The target was a polymerase nucleotidyl transferase domain-containing protein from Nitrososphaerota, possibly a single domain of it: MSRESSFDIYIEEGKRLSYLFRNLRKILQDVKYEINLLLPGSEVYLFGSTAKERYTALSDVDLLVVSDVNDSEKITMVKSTLKRKYIDYPFEFHIVDRSTYERWYKRFLSEDELVKI

The starting binder was a nanobody (VHH): QVQLQESGGGLVQAGGSLRLSCAASAASVRPNFMGWYRQAPGKERAAAAAANGDHKIMAADSVKGRFTISRDNAKNTVYLQMNSLKPEDTAVYYCAANVIGSRGSDYWGQGTQVTVSS

The predicted pose of the binder on its target:
């Protein structure tokens, strides 16, 4: 088990991450709900290694938020809010508009690397 | 307004390597994405590899394991290391960048030719 600097002792880090992965779908529904309070009408995807269900203790859980927002200050504020609310989770939030999602994420990722929540 | 300058293209034998670089200039806003598309003769432009500002890497299946992308956010520069090149990798390689608030438009470089001879 790798050494992590967090409010949880690293002995407990392995237990916390195991709990996360067992409960991932339930937690992600809560995350989707919270995202839609901040950015109504957003679609949320899991992508990368977590979408392929290939996690390790050091893996991030990458969440793609597809929203109509085009204001960089709003995006920064939403990412900060979500990061604070989910500080104990290895979530990384990526917020893009529909056009960027279509031209970039959908073009570069295979179907097993992009799972809608 | 972002301007992109590619370098590193050229002619190489099959099995060889090339390294492309692309620098974004006049960027007061760090690009959300920087990456590479390619267009082979008679084909539509297709995704190759990209990195976002948090160093998240994406690559098309056709180049996975052979192409490695890296990004230097301090220099707004992206590098594409192309190994084990095949004749089918022959294309014009375009650097592209996406910036939040650009109304869904990407910025494009002029392209650099990569030719892989058999």
């Amino acid at each position: 088990m790798s050494r992590e600097s967090s409010f949880d002792i690293y002995i407990e880090e392995g237990k916390r991450l195991s709990y996360l992965f067992r409960n991932l779908r339930k937690i992600l529904q809560d995350v989707k709900y919270e995202i839609n309070l901040l950015l109504p009408g957003s679609e949320v995807y899991l992508f990368g290694s977590t979408a392929k269900e290939r996690y390790t203790a050091l893996s991030d859980v990458d969440l793609l938020v597809v929203s109509d927002v085009n204001d960089s200050e709003k995006i920064t504020m939403v990412k900060s809010t979500l990061k604070r609310k989910y500080i104990d989770y290895p979530f990384e939030f990526h917020i893009v508009d529909r056009s960027t999602y279509e031209r970039w994420y959908k073009r570069f990722l295979s179907e097993d690397e992009l799972v809608k929540i | 307004q972002v301007q992109l300058q590619e370098s590193g293209g050229g002619l190489v034998q099959a099995g060889g390597s090339l390294r492309l670089s692309c620098a974004a200039s006049a960027a007061s806003v760090r690009p959300n994405f920087m990456g590479w598309y390619r267009q082979a003769p008679g084909k539509e432009r297709a995704a190759a590899a990209a990195a976002n500002g948090d160093h998240k890497i994406m690559a098309a299946d056709s180049v996975k394991g052979r192409f490695t992308i890296s990004r230097d956010n301090a220099k707004n520069t992206v590098y594409l290391q192309m190994n084990s090149l095949k004749p089918e990798d022959t294309a014009v390689y375009y650097c592209a960048a996406n910036v939040i608030g650009s109304r869904g438009s990407d910025y494009w470089g002029q392209g650099t030719q990569v030719t892989v001879s058999s």

Residues are numbered sequentially along each chain, without an antibody numbering scheme. All structures and outcomes were computed, and none was checked by experiment.

The site centred on a helical stretch of the target bearing T100, R103, W104, Y105, R107 and F108, flanked by loop residue L109 and strand residues F47, D62 and H94. In the starting model, binder F33, Y37, A47, A50 and M58 lay against its aromatic side chains. Binder K56, K64 and D106 formed salt bridges with target D62, E113 and R103, respectively.

Round 1 introduced M58L+N98D+D106V, and the modelled interaction got stronger. In CDR2, leucine 58 kept methionine's contacts with target Y105, F108 and L109 and also reached W104, consistent with a branched hydrocarbon suiting this nonpolar patch. In CDR3, residue 98 stayed against target W104 and moved its hydrogen bond there from T100, plausibly with the carboxylate accepting from the indole NH. Valine 106 still touched target R103 but gave up aspartate's salt bridge to it and its contacts with W104.

Elsewhere, binder N52 lost a hydrogen bond to target H94, binder D54 its salt bridge to target K79, and binder K56 its packing against target D62. No single edit could be credited with the net gain, and all three entered the working design.

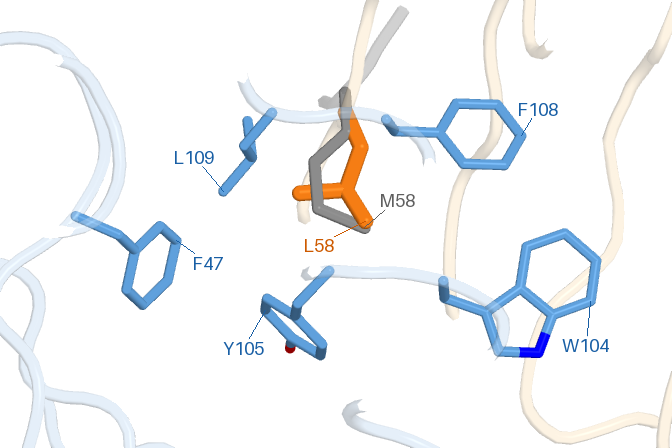
M58L is shown with target F47, W104, Y105, F108 and L109, with the old side chain in gray, the new one in orange and target residues in blue. These views use one predicted model apiece and draw its polar contacts as dashes; the description keeps to bonds found in a majority of the models.

Round 2 tested D54E in CDR2, which left the modelled interaction about as strong as before. The aspartate had no lasting contact with the target, and the longer glutamate only grazed target K79 without restoring the salt bridge. The edit was not kept.

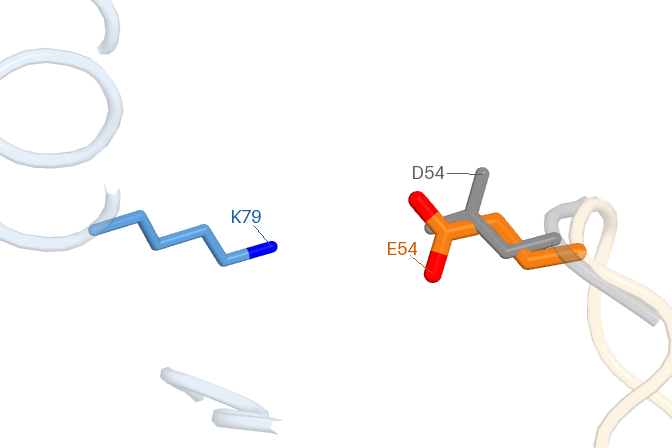
D54E is shown with target K79.

In round 3, A96Q+D98Y+G104E was predicted to diminish binding sharply. In the working design's CDR3, A96 brushed target W104, D98 hydrogen-bonded to it, and the backbone of G104 bonded to target R103. The variant could not be placed reliably on the target, so its contacts were unknown. Each edit enlarged a residue close to the helix, making crowding plausible, and the set was discarded.

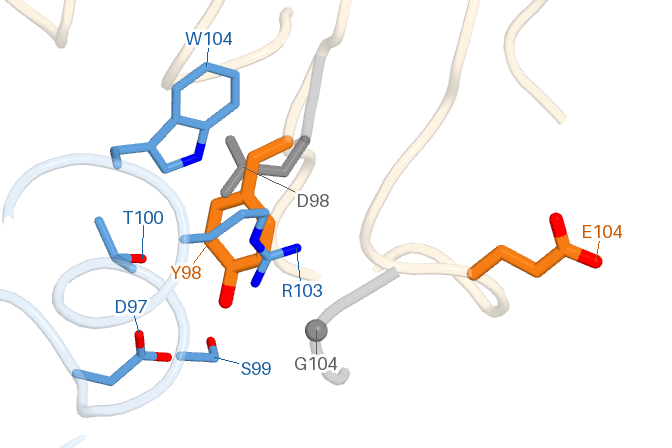
D98Y+G104E is shown with target S99, T100, R103 and W104, with the variant laid onto the earlier design's pose.

Round 4, F33P+L58D+V106K, was far inferior by the score and was also dropped. No dependable binding mode emerged. Proline removed the CDR1 ring that had rested on target T100, W104 and Y105. Aspartate put a charge where binder L58 had met a hydrophobic patch, and lysine put a positive charge where binder V106 had touched target R103. Any of these could have contributed.

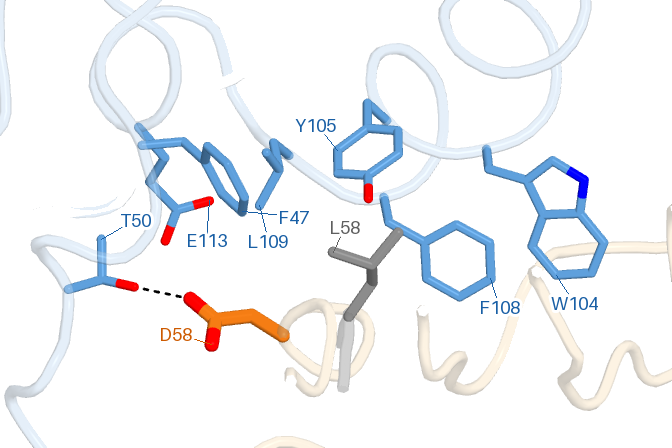
L58D is shown with target F47, W104, Y105, F108 and L109.

With G35Y+A50M+L58V in round 5, the modelled interaction became much weaker. Binder G35 in CDR1 had just reached target W104, while A50 in CDR2 had lain against W104 and F108. Larger residues may have filled the space those rings occupied, and valine may have fallen short of leucine's reach. The placement was too uncertain to check either idea, and the edits were set aside.

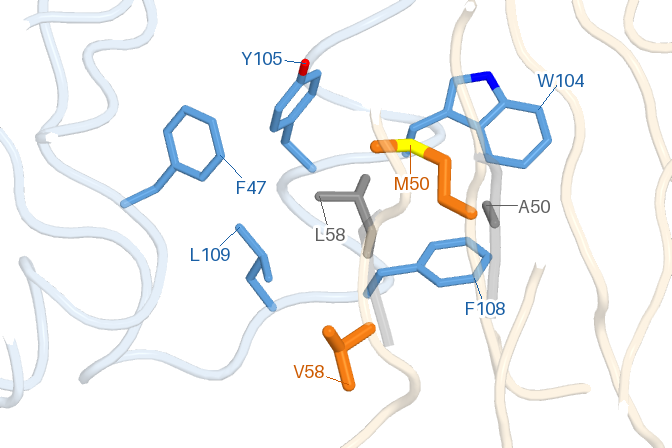
A50M+L58V is shown with target W104, Y105, F108 and L109, with the variant superimposed on the earlier design's pose.

Round 6 made the single edit D98W, for which a large loss of binding was predicted. Aspartate had both packed against target W104 and hydrogen-bonded to it, whereas the variant had no credible bound arrangement. Tryptophan is much bulkier and lacks an acceptor oxygen, so poor fit and a lost bond were both possible causes. D98 was retained.

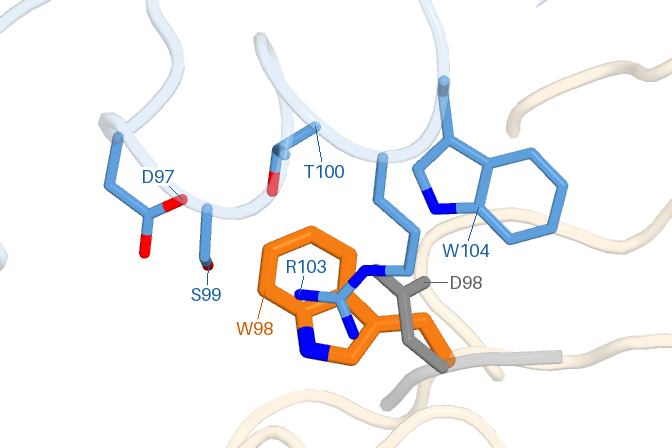
D98W is shown with target T100, R103 and W104, with the variant overlaid on the earlier design's pose.

Round 7 combined F33L+A50K+A96V and scored as greatly inferior. All three binder positions had bordered target W104, and the new complex could not be modelled with confidence. Leucine removed a flat aromatic face, lysine brought length and charge to a spot beside target W104 and F108, and valine added branching. Their effects could not be separated, and none was carried forward.

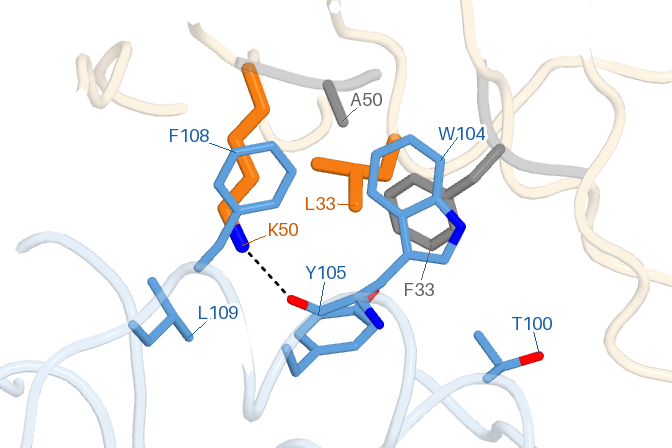
A50K+F33L is shown with target T100, W104, Y105, F108 and L109.

In round 8, D98M made the modelled interaction far weaker. Again no trustworthy pose was obtained, and the edit was rejected. Methionine is flexible and slimmer than tryptophan, but it is longer than aspartate and a poor hydrogen-bond acceptor. The result suggested that hydrophobic contact could not replace a short polar partner for target W104.

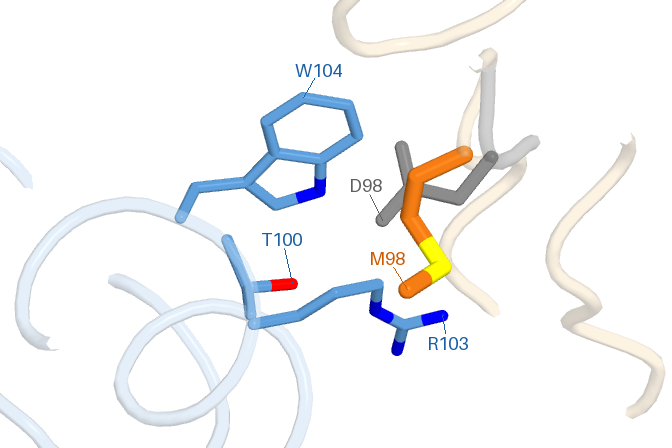
D98M is shown with target T100, R103 and W104, with the variant placed on the earlier design's pose.

Round 9 examined N52F in CDR2, which was predicted to diminish binding severely. The asparagine had made only glancing contact with target Y105, and the variant's position on the target was unresolved. A phenyl ring may have crowded Y105 or disturbed the binder's loop, so light contact did not imply spare room. N52 stayed.

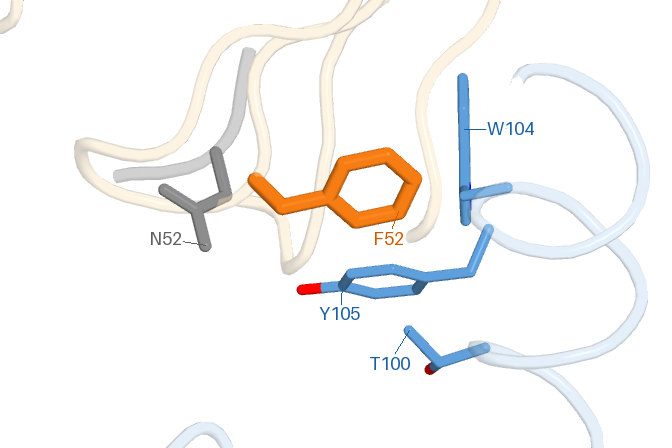
N52F is shown with target T100, W104 and Y105, with the variant laid onto the earlier design's pose.

Round 10 introduced G53P, also in CDR2, and the variant was superior by the score. Neither residue touched the target consistently, so contacts did not explain the gain. Proline restricts the backbone and may have steadied the loop leading to binder K56 and L58. It joined the working design.

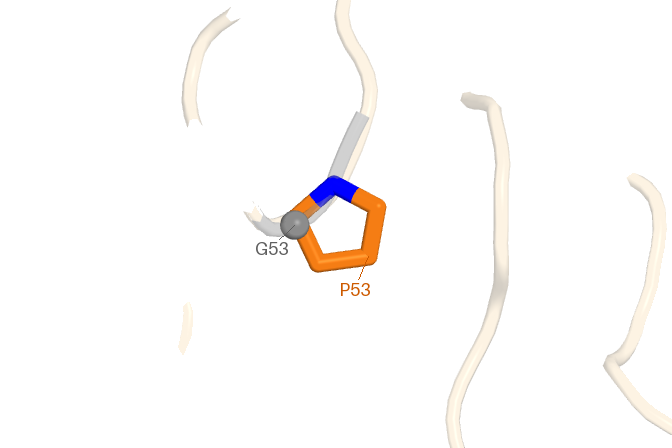
G53P is shown, with no target residue near enough to draw.

G101F, a CDR3 edit tested in round 11, had essentially no effect on predicted binding. Glycine had made no persistent contact, whereas phenylalanine settled against target N70, D71, S72 and I75. This patch is largely polar, which may be why covering it with a ring brought no benefit. The edit was not adopted.

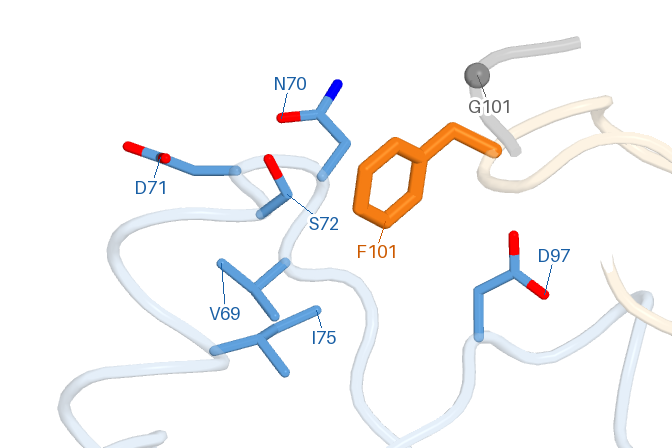
G101F is shown with target N70, D71, S72 and I75, with the old binder laid onto the new pose.

Round 12 repeated D54E, now beside binder P53, and the score was practically unchanged. Neither acidic side chain engaged the target steadily, so the extra length apparently offered nothing. D54 remained.

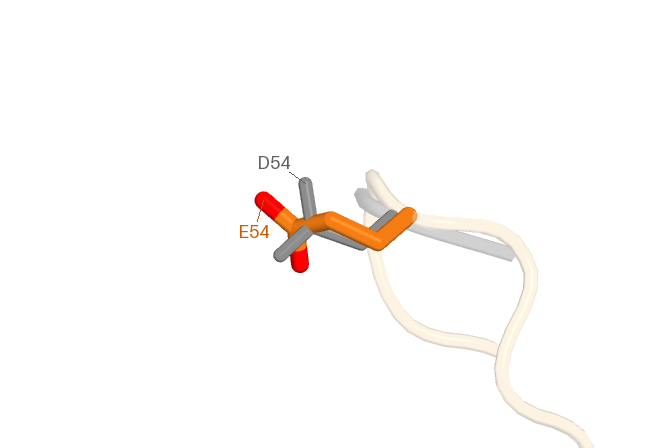
D54E is shown, with no target residue within drawing range.

In round 13, P31I in CDR1 was predicted to boost binding. Position 31 had no regular target contact before or after. However, binder framework residue Y37 gained packing against target R103, and the backbone of binder G104 gained a hydrogen bond to target S99. Removing proline's constraint may have let the binder settle differently against the helix. The edit was carried into the working design.

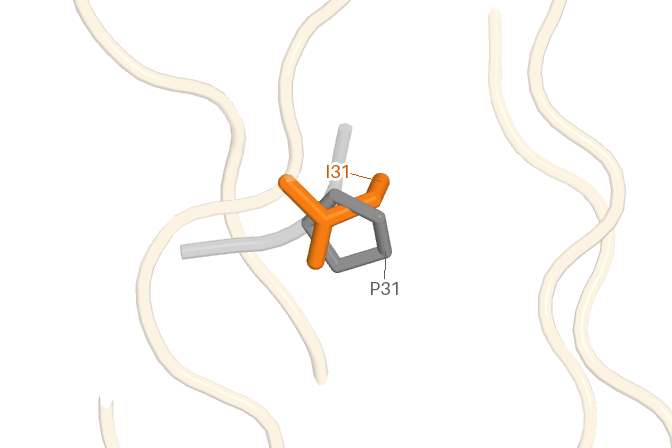
P31I is shown, with no target residue close enough to include.

Round 14 combined D54E+H55G+G101F, and the modelled interaction stayed at roughly the same strength. Binder positions 54 and 55 in CDR2 lacked stable target contacts in both designs. F101 again covered target N70, D71, S72 and I75, and again the added surface came with no advantage. The working design was unchanged.

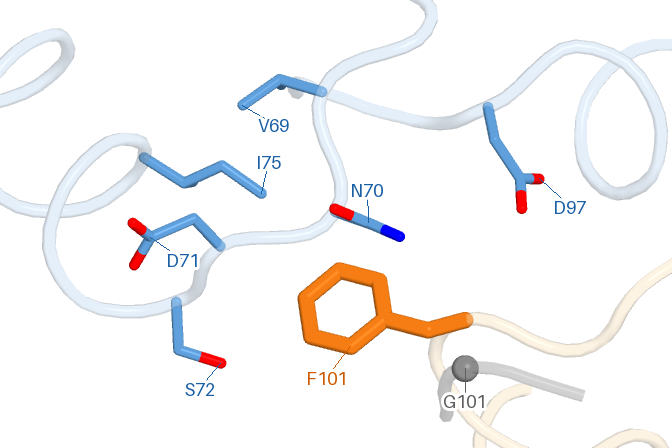
G101F is shown with target N70, D71, S72 and I75.

Round 15 tested G35V, which was markedly inferior by the score. Glycine had sat just within reach of target W104, and the valine variant produced no convincing complex. This isolated edit suggested that the absence of a side chain leaves room for the target's indole, which would also fit the loss seen with G35Y in round 5. Glycine was kept.

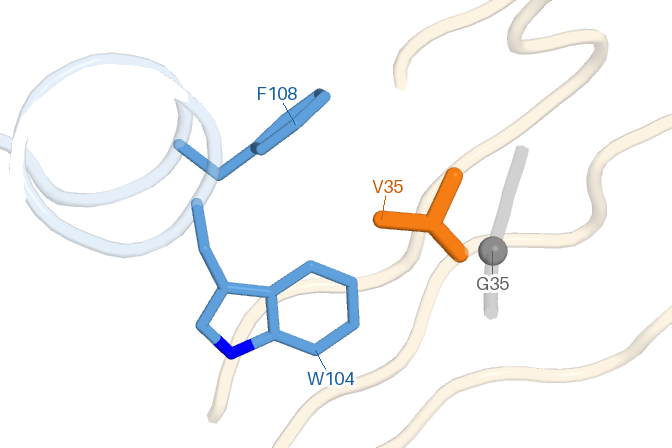
G35V is shown with target W104 and F108.

In round 16, D98Y alone weakened the modelled interaction drastically. The pose was uncertain, as it had been with tryptophan and methionine. Tyrosine can hydrogen-bond, but its hydroxyl sits much farther from the backbone than the carboxylate that engaged target W104, so length probably mattered as well as polarity. The edit, which alone could have accounted for the loss in round 3, was discarded.

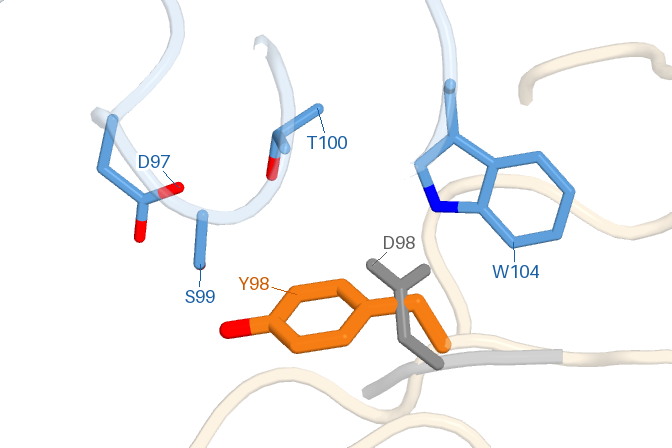
D98Y is shown with target D97, S99, T100 and W104, with the variant overlaid on the earlier design's pose.

The best design overall came from round 13 and carried P31I+G53P+M58L+N98D+D106V. Its interface was confidently modelled, and its predicted binding was far stronger than that of the starting nanobody. Its sequence was: QVQLQESGGGLVQAGGSLRLSCAASAASVRINFMGWYRQAPGKERAAAAAANPDHKILAADSVKGRFTISRDNAKNTVYLQMNSLKPEDTAVYYCAADVIGSRGSVYWGQGTQVTVSS

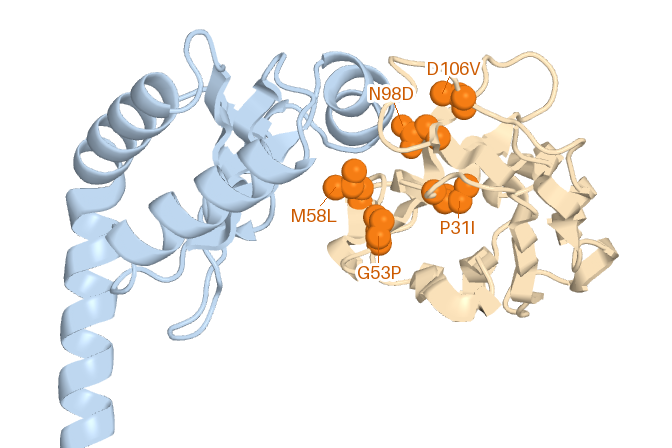
The final complex is shown with the target in pale blue, the binder in pale orange and the side chains that differ from the start as orange spheres.

The predictions favored a close fit around target W104 and its neighbors Y105 and F108. On the binder, this meant aromatics at F33 and Y37, leucine at 58, small residues at G35, A47 and A50, and a short hydrogen-bond acceptor at 98. Single edits supported the requirements at 35 and 98, while the others rested on contacts or combined edits.

Around this core, binder V106 lay against target R103, binder Y37 bonded to that residue's backbone, and binder N32 and G104 bonded to target T100 and S99, respectively. Binder K56, D61 and K64 formed salt bridges with target D62, K52 and E113, respectively, although D61 and K64 also sat near like charges. Outside the contact surface, the models preferred isoleucine at binder position 31 and proline at 53.

The predictions argued against added bulk at binder positions 35, 52 and 98 and, less directly, against charges at 50 and 58. Lengthening the acid at 54 or adding a ring at 101 brought no predicted gain.